The target was a DUF86 domain-containing protein from Bacillaceae.

Target sequence: MYNVNRKKIEEILNNLKQVLEIVRPILNYSQEQFIEDKFATLALERAMHISVESIVDVGNYLIDGFIMRDPGSYVDIIEILNDERVIPDEEAIKLKQLVEFRKNLVHDYTRLNYNYLFQLFKEMYNAISNFEKYVYEYLRKELG

Starting minibinder: SGADEAEYRRLYREFMAEYGGLSTIGQMYALRAVQKRNAGASPRLQRAMRRLRRRLREQSRREIAAQ

Here is the predicted structure of the unmutated complex.
Amino acid sequence: MYNVNRKKIEEILNNLKQVLEIVRPILNYSQEQFIEDKFATLALERAMHISVESIVDVGNYLIDGFIMRDPGSYVDIIEILNDERVIPDEEAIKLKQLVEFRKNLVHDYTRLNYNYLFQLFKEMYNAISNFEKYVYEYLRKELG
Amino acid sequence: SGADEAEYRRLYREFMAEYGGLSTIGQMYALRAVQKRNAGASPRLQRAMRRLRRRLREQSRREIAAQ
């Protein structure tokens, strides 16, 4: 049968939820306010990194547990989840853009574009927040 | 389309000739390997493989429900 690590998926999604709540007030900042607040810039950078890793990790647990095709890239993880109808088309478009930013967070962190980070956060917040709902709906449908 | 249907029917026949003796779960593992070997395949073959995967997944669900 399927071998899905539901406990680990739930742990990752619960942590992501807590992280998003911490940075949620930043949605109401002006761009200037954000750039000048060094605590907010570090907090958001970390929160967005956690968001990307959480989505990728949950994606991999679903891919392995449901015997989906092997991903060729981080972005391909999102494509697989969309192909399998874990997430709808509009969610996949957003999350592919977010995951493409992973290399900047991991490798180019000394030259990170904080204006773009803030813009991306505002554009992606709802998509990141809704990911949990789509994952739990899929688990309920496929596992009963 | 007719070309998509023909490609799918060919894929299905070839897949079942080689892997039809496996359980449905075993066939899903086999298809994962086939998809990996054909990562650069035409869009038509890729669509056919996705269609085959959906069929195997539905079959697995029916087998579970009939338990």

All structures here were computed rather than measured, as was every verdict on whether an edit strengthened, weakened or preserved binding.

The first mutant was p.Gln35His, in helix 2 of the binder, where the glutamine rested against target Arg69. Under this edit, predicted affinity held about steady, and the starting design remained the parent, the best design so far on which each mutant was built. Histidine lay against Arg69 too, so either polar side chain seemed able to supply this contact.

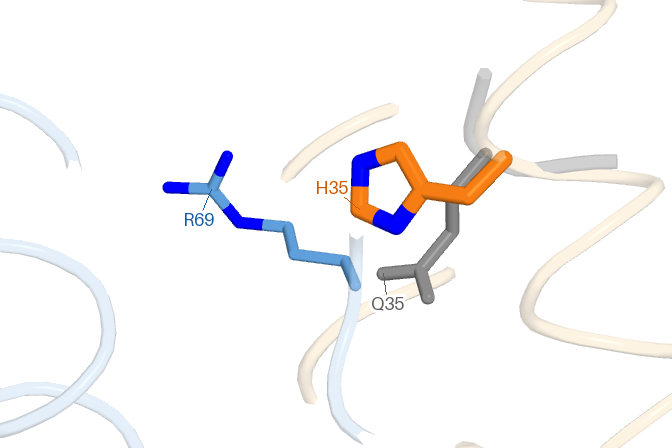
Close-up of p.Gln35His beside target Arg69, with the old side chain in gray, the new one in orange and the target in blue. Dashes in these pictures mark polar contacts in a single prediction; some don't hold up in repeat predictions, and the text doesn't count them.

Next came p.Arg57Met + p.Arg61Gln in helix 3. Binder Arg57 formed a salt bridge with target Glu84, hydrogen-bonded to its backbone and leaned on target Glu142, which was also the salt-bridge partner of binder Arg61. The mutant behaved as a compromised binder in the predictions and was dropped. It could not be placed reliably on the target. Removing positive charge opposite the glutamates was the likely cause, though the two edits could not be judged separately.

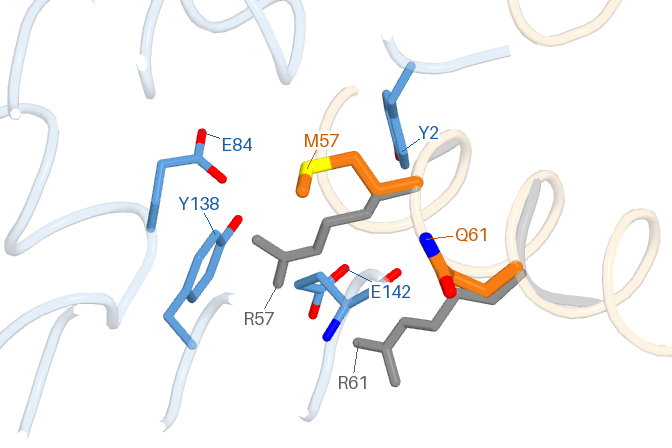
The p.Arg57Met + p.Arg61Gln mutant laid onto the parent's pose, with target Tyr2, Glu84, Tyr138 and Glu142.

The edit p.Arg53Gln changed a helix 3 arginine that hydrogen-bonded to the backbone of target Phe66 and Ile67, lay against Met68 and Glu84, and paired with the charge of Glu84. Modelled binding probably deteriorated, so the parent stayed. No dependable bound arrangement emerged. Glutamine can donate hydrogen bonds, but it presumably lacked the reach and charge to replace arginine along this target loop.

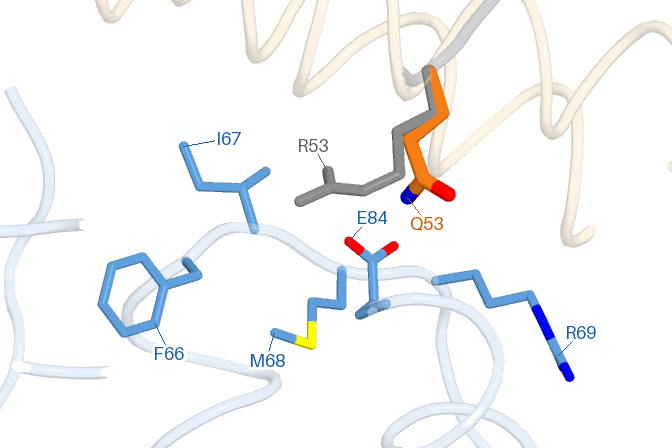
The p.Arg53Gln edit overlaid on the parent's pose, near target Phe66, Ile67, Met68, Arg69 and Glu84.

In helix 2, p.Arg32Tyr replaced an arginine that stretched across target Ile67, Met68 and Asp70. Taken on its own, the edit appeared to disfavor predicted binding, and it was not kept. The mutant's position on the target was uncertain. A rigid ring may have fitted poorly where a flexible chain could follow the hydrophobic residues and bring a positive tip toward the aspartate.

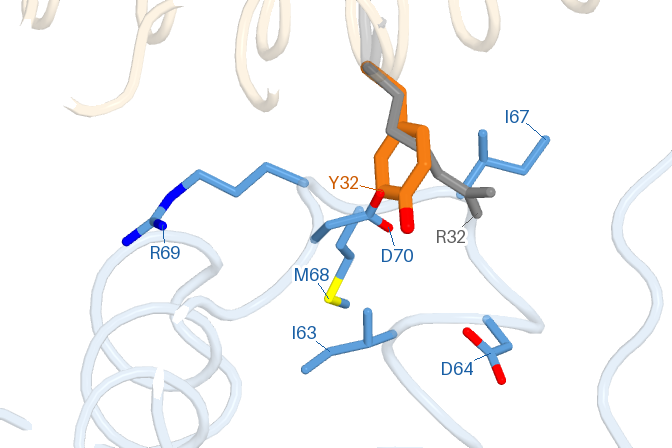
The p.Arg32Tyr edit on the parent's pose, with target Ile63, Asp64 and Ile67 through Asp70.

With p.Arg53Tyr, an aromatic residue took over from the binder arginine that linked the backbone of target Phe66 and Ile67 to target Glu84. The computed effect was unfavorable for binding, and the parent was retained. The complex was too uncertain for new contacts to be read. Tyrosine offered more bulk than glutamine, but both lacked the charged, hydrogen-donating guanidinium group, which was plausibly what mattered.

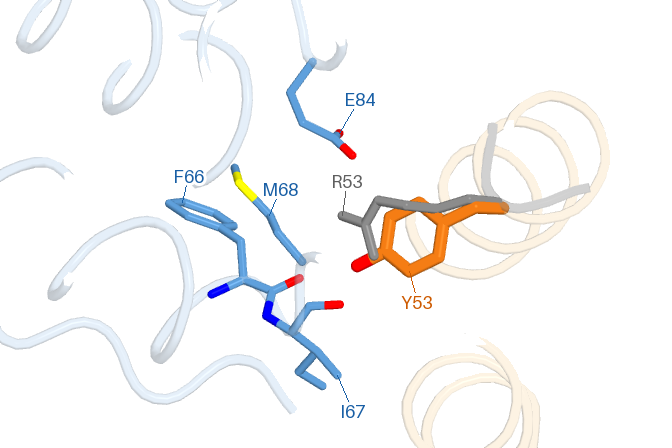
The p.Arg53Tyr edit superimposed on the parent's pose, with target Phe66, Ile67, Met68 and Glu84.

The mutant p.Lys36Glu + p.Arg53Asp reversed two binder charges. Lys36, in helix 2, only grazed target Asp70, while Arg53 engaged the target loop and Glu84. In the calculations the pair appeared to compromise binding, and it was discarded. No trustworthy placement was found. Carboxylates facing Asp70 and Glu84 would be expected to repel them, but the share owed to position 36 remained unknown.

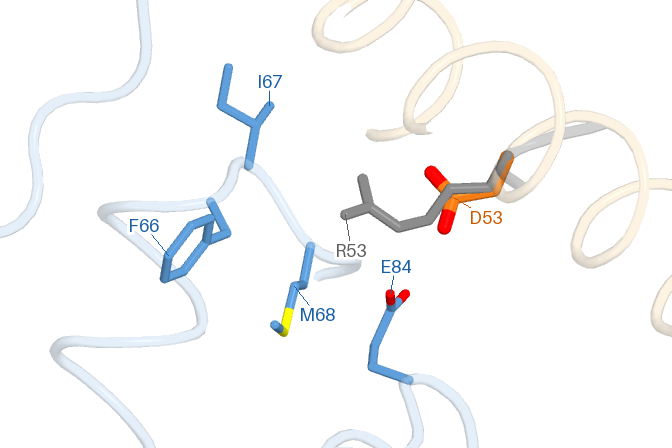
The p.Arg53Asp edit laid onto the parent's pose, with target Phe66, Ile67, Met68 and Glu84.

The edit p.Pro43Ala fell early in helix 3, at a proline with no lasting target contact. Under this edit, predicted affinity went up, and the mutant became the parent. Alanine made no regular contact either, but binder Arg61 now nestled against target Glu142 as well as pairing with its charge. Alanine may have subtly altered how the helix sat, although the local contacts did not explain the gain.

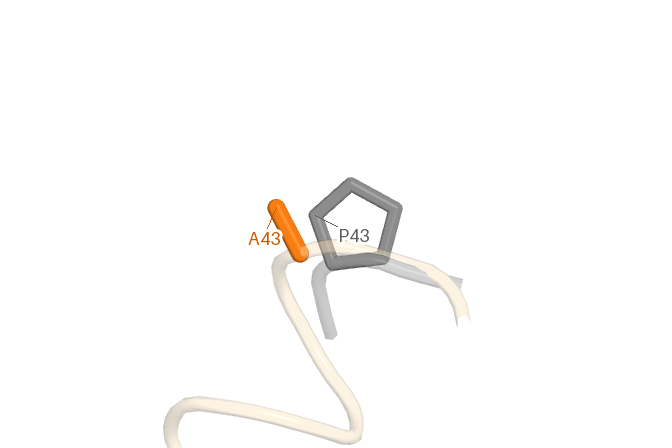
Close-up of p.Pro43Ala, with no target residue near enough to be drawn.

On that background, p.Met28Gly removed a helix 2 side chain that lay against target Tyr2 and Ile67. The mutant was modelled as a severely compromised binder and was set aside. It had no well-defined position on the target. Glycine probably left the hydrophobic patch uncovered, and its flexibility may also have loosened the helix.

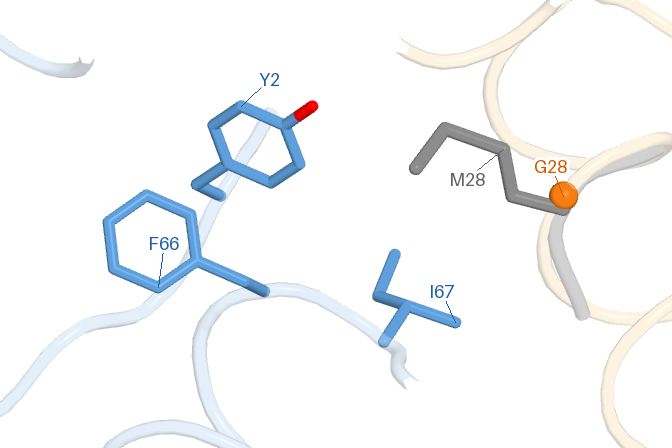
The p.Met28Gly edit on the parent's pose, with target Tyr2, Phe66 and Ile67.

Then p.Arg61Glu reversed the charge of the helix 3 arginine that touched target Glu142 and formed a salt bridge with it. Computed binding probably deteriorated, and by a wide margin, so the parent stood. The prediction settled on no reliable complex. The simplest reading was that attraction to Glu142 had turned into repulsion, for which nearby target Lys141 did not compensate.

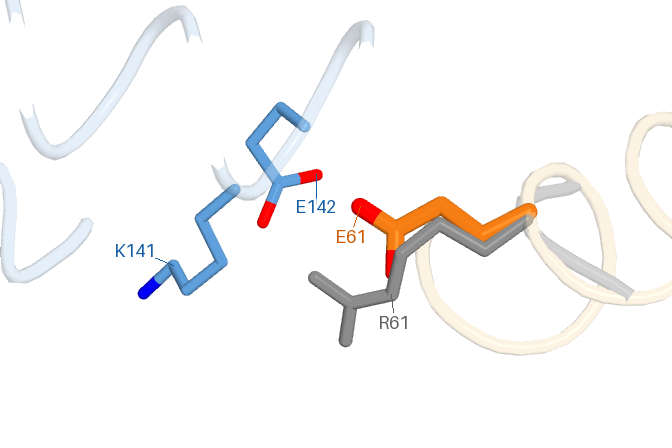
The p.Arg61Glu edit overlaid on the parent's pose, beside target Lys141 and Glu142.

The edit p.Ser60Val changed a helix 3 serine that only brushed target Tyr2. By itself, it appeared to favor predicted binding strongly, and it joined p.Pro43Ala in the parent. Valine sat against Tyr2, while binder Arg57 gained a hydrogen bond to target Tyr138 and a salt bridge with target Glu142. A compact hydrophobic group likely suited the aromatic ring better than a small hydroxyl did, and may have steadied the arginine one helical turn away.

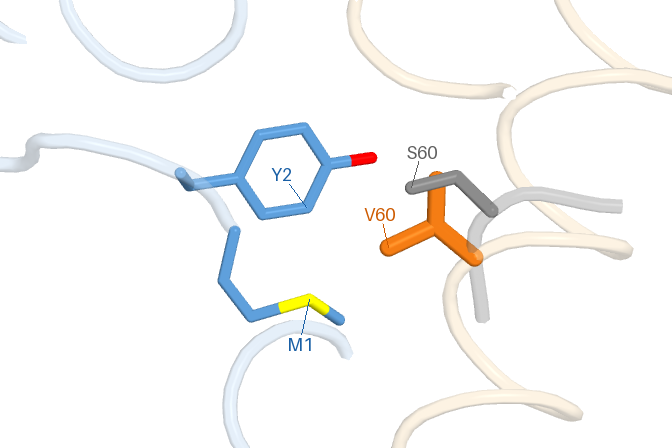
Close-up of p.Ser60Val with target Met1 and Tyr2.

In p.Arg50Val + p.Arg57His, both edits lay in helix 3. Binder Arg50 rested on target Asp83, and binder Arg57 by now bridged target Glu84 and Glu142 while hydrogen-bonding to Tyr138. The predicted effect on binding was unfavorable, and neither edit was carried forward.

Val50 still touched Asp83. His57 hydrogen-bonded to target Tyr2 and Glu142 and contacted Phe66, but the salt bridges at that position were gone. Elsewhere, binder Arg32 met target Asp70, binder Arg61 bonded to the backbone of target Lys141, and binder Arg54 approached the like-charged target Arg85. A shorter, mostly neutral histidine plausibly could not replace the ion pairs, though the valine may also have contributed.

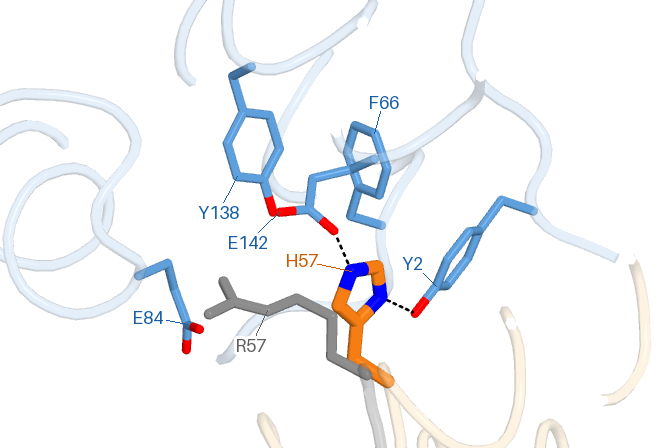
Close-up of p.Arg57His with target Tyr2, Phe66, Glu84, Tyr138 and Glu142.

Over in helix 1, p.Ala3Glu altered a residue that did not consistently reach the target. The edit appeared neutral for computed binding, so the parent was unchanged. The glutamate also stayed out of the interface. Binder Arg57 lost its salt bridge with target Glu142 in this model, which suggested that this particular pairing was dispensable.

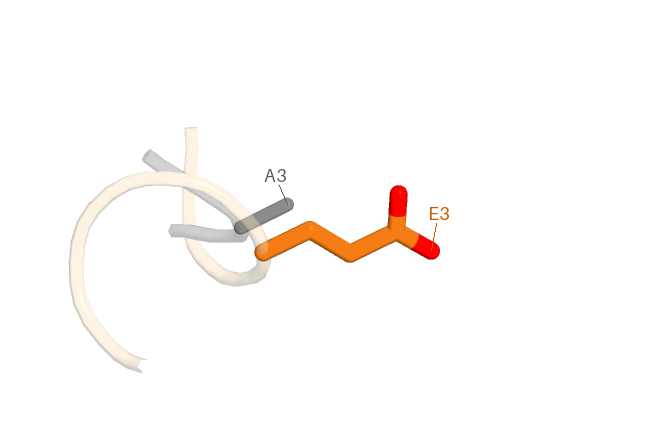
Close-up of p.Ala3Glu, with no target residue within drawing distance.

The mutant p.Arg61Ser shortened the binder arginine that paired with target Glu142 while sitting near the positive charge of target Lys141. It behaved as a weaker binder in the predictions and was not adopted. Serine scarcely reached Glu142, and binder Arg57 lost its hydrogen bond to target Tyr138, although binder Arg32 picked up contact with target Asp70. Any relief from Lys141 was apparently worth less than the salt bridge and packing.

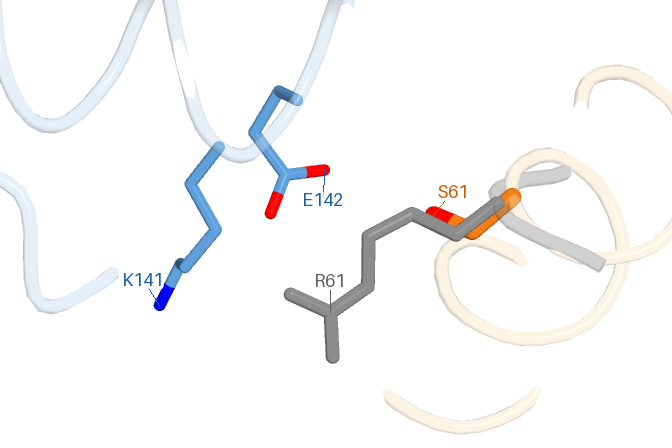
Close-up of p.Arg61Ser beside target Lys141 and Glu142.

With p.Arg57Asn, the binder arginine spanning target Glu84, Tyr138 and Glu142 was changed alone. Predicted binding probably fell, and steeply, leaving the parent in place. No credible bound structure was obtained. Asparagine was presumably too short to span those partners and had no charge for the glutamates, a reading consistent with the earlier double mutants at this position.

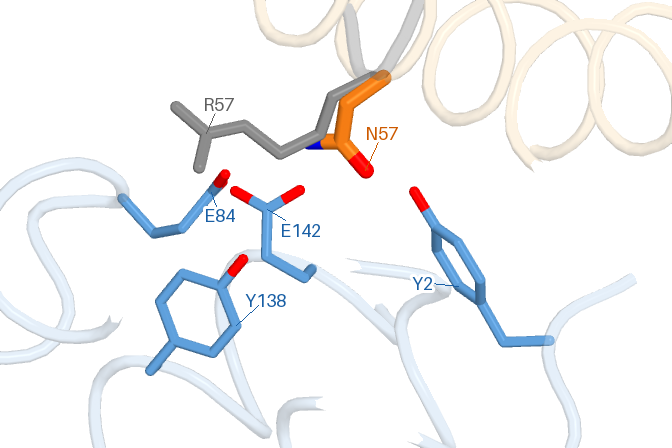
The p.Arg57Asn edit laid onto the parent's pose, with target Tyr2, Glu84, Tyr138 and Glu142.

The edit p.Arg61Asn made the same exchange one turn along the binder helix, at the arginine paired with target Glu142. Taken alone, it appeared to disfavor modelled binding heavily, and it was dropped. Asparagine made only glancing contact with target Tyr2 and Glu142. Loss of the long, positive side chain again seemed responsible, but the contacts did not explain why asparagine fared worse than serine.

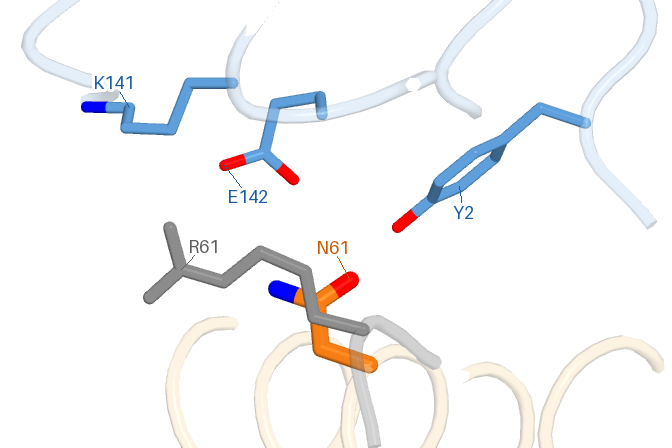
Close-up of p.Arg61Asn with target Tyr2, Lys141 and Glu142.

The pair p.Arg57Phe + p.Arg61Leu put hydrophobic residues in place of the binder arginines facing target Glu84 and Glu142. The computed effect was highly unfavorable for binding, and the parent was kept. The mutant could not be positioned with any certainty. Nonpolar bulk was likely a poor match for carboxylates, which are costly to shield from water without a polar partner.

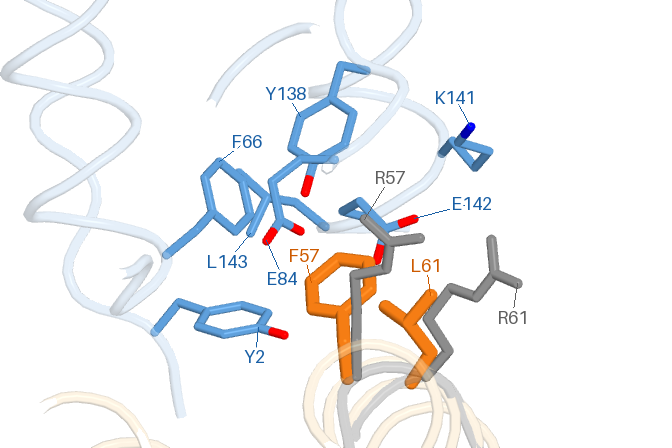
The p.Arg57Phe + p.Arg61Leu mutant on the parent's pose, with target residues including Glu84, Tyr138 and Glu142.

The mutant p.Val34Ile + p.Met49Phe changed hydrophobic residues in binder helices 2 and 3, neither in sustained contact with the target. Under these edits, predicted affinity went up, and both were carried forward.

The new side chains also stayed off the target, but the interface shifted. Binder Arg53 gained contact with target Arg69 while giving up its hydrogen bond to the Phe66 backbone and its packing against Glu84. Binder Arg57 gained a hydrogen bond to target Tyr2 and lost the one to the Glu84 backbone, and binder Arg54 moved near target Arg85. The larger residues may have adjusted packing within the binder, though neither could be credited individually.

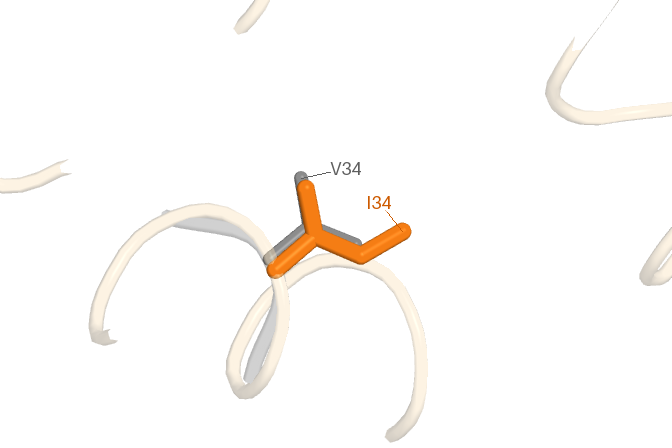
Close-up of p.Val34Ile, with no target residue close enough to be shown.

The best design overall was therefore p.Val34Ile + p.Pro43Ala + p.Met49Phe + p.Ser60Val. It was predicted to bind far better than the start, and its interface was modelled with confidence.

Final sequence: SGADEAEYRRLYREFMAEYGGLSTIGQMYALRAIQKRNAGASARLQRAFRRLRRRLREQVRREIAAQ

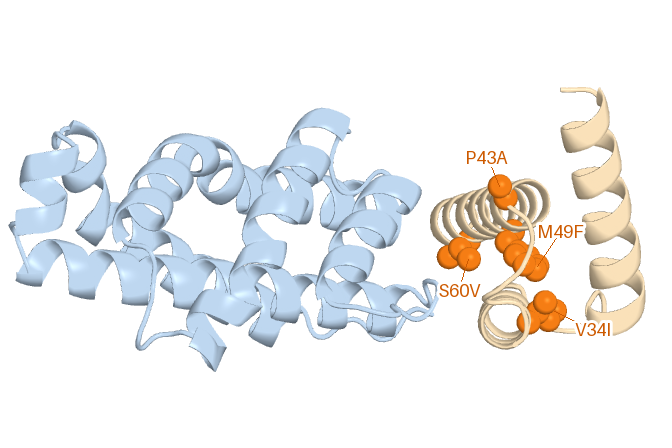
The whole final complex, with the target in pale blue, the binder in pale orange and the side chains that differ from the start as orange spheres.

For this target, the predictions favored hydrophobic cover over Met1, Tyr2 and Ile67, supplied by binder Ile25, Met28, Tyr29, Val60 and Ile64. Of these, only positions 28 and 60 were tested, and both strongly preferred the larger, nonpolar residue. The predictions also favored long, positive side chains on helix 3: Arg53 at the backbone of the target's Ile67 loop, Arg57 at target Glu84 and Tyr138, and Arg61 at target Glu142. Binder Lys36 and Arg50 ended up paired with target Asp70 and Asp83, respectively, although neither was edited alone.

Elsewhere on the binder, the models preferred arginine to tyrosine at position 32, accepted glutamine or histidine at 35, and rewarded Ala43 and the Ile34 and Phe49 pair outside the interface. The changes they argued against most were stripping the side chain from Met28 and replacing Arg53, Arg57 or Arg61 with neutral polar, aromatic, aliphatic or acidic residues, wherever those were tried.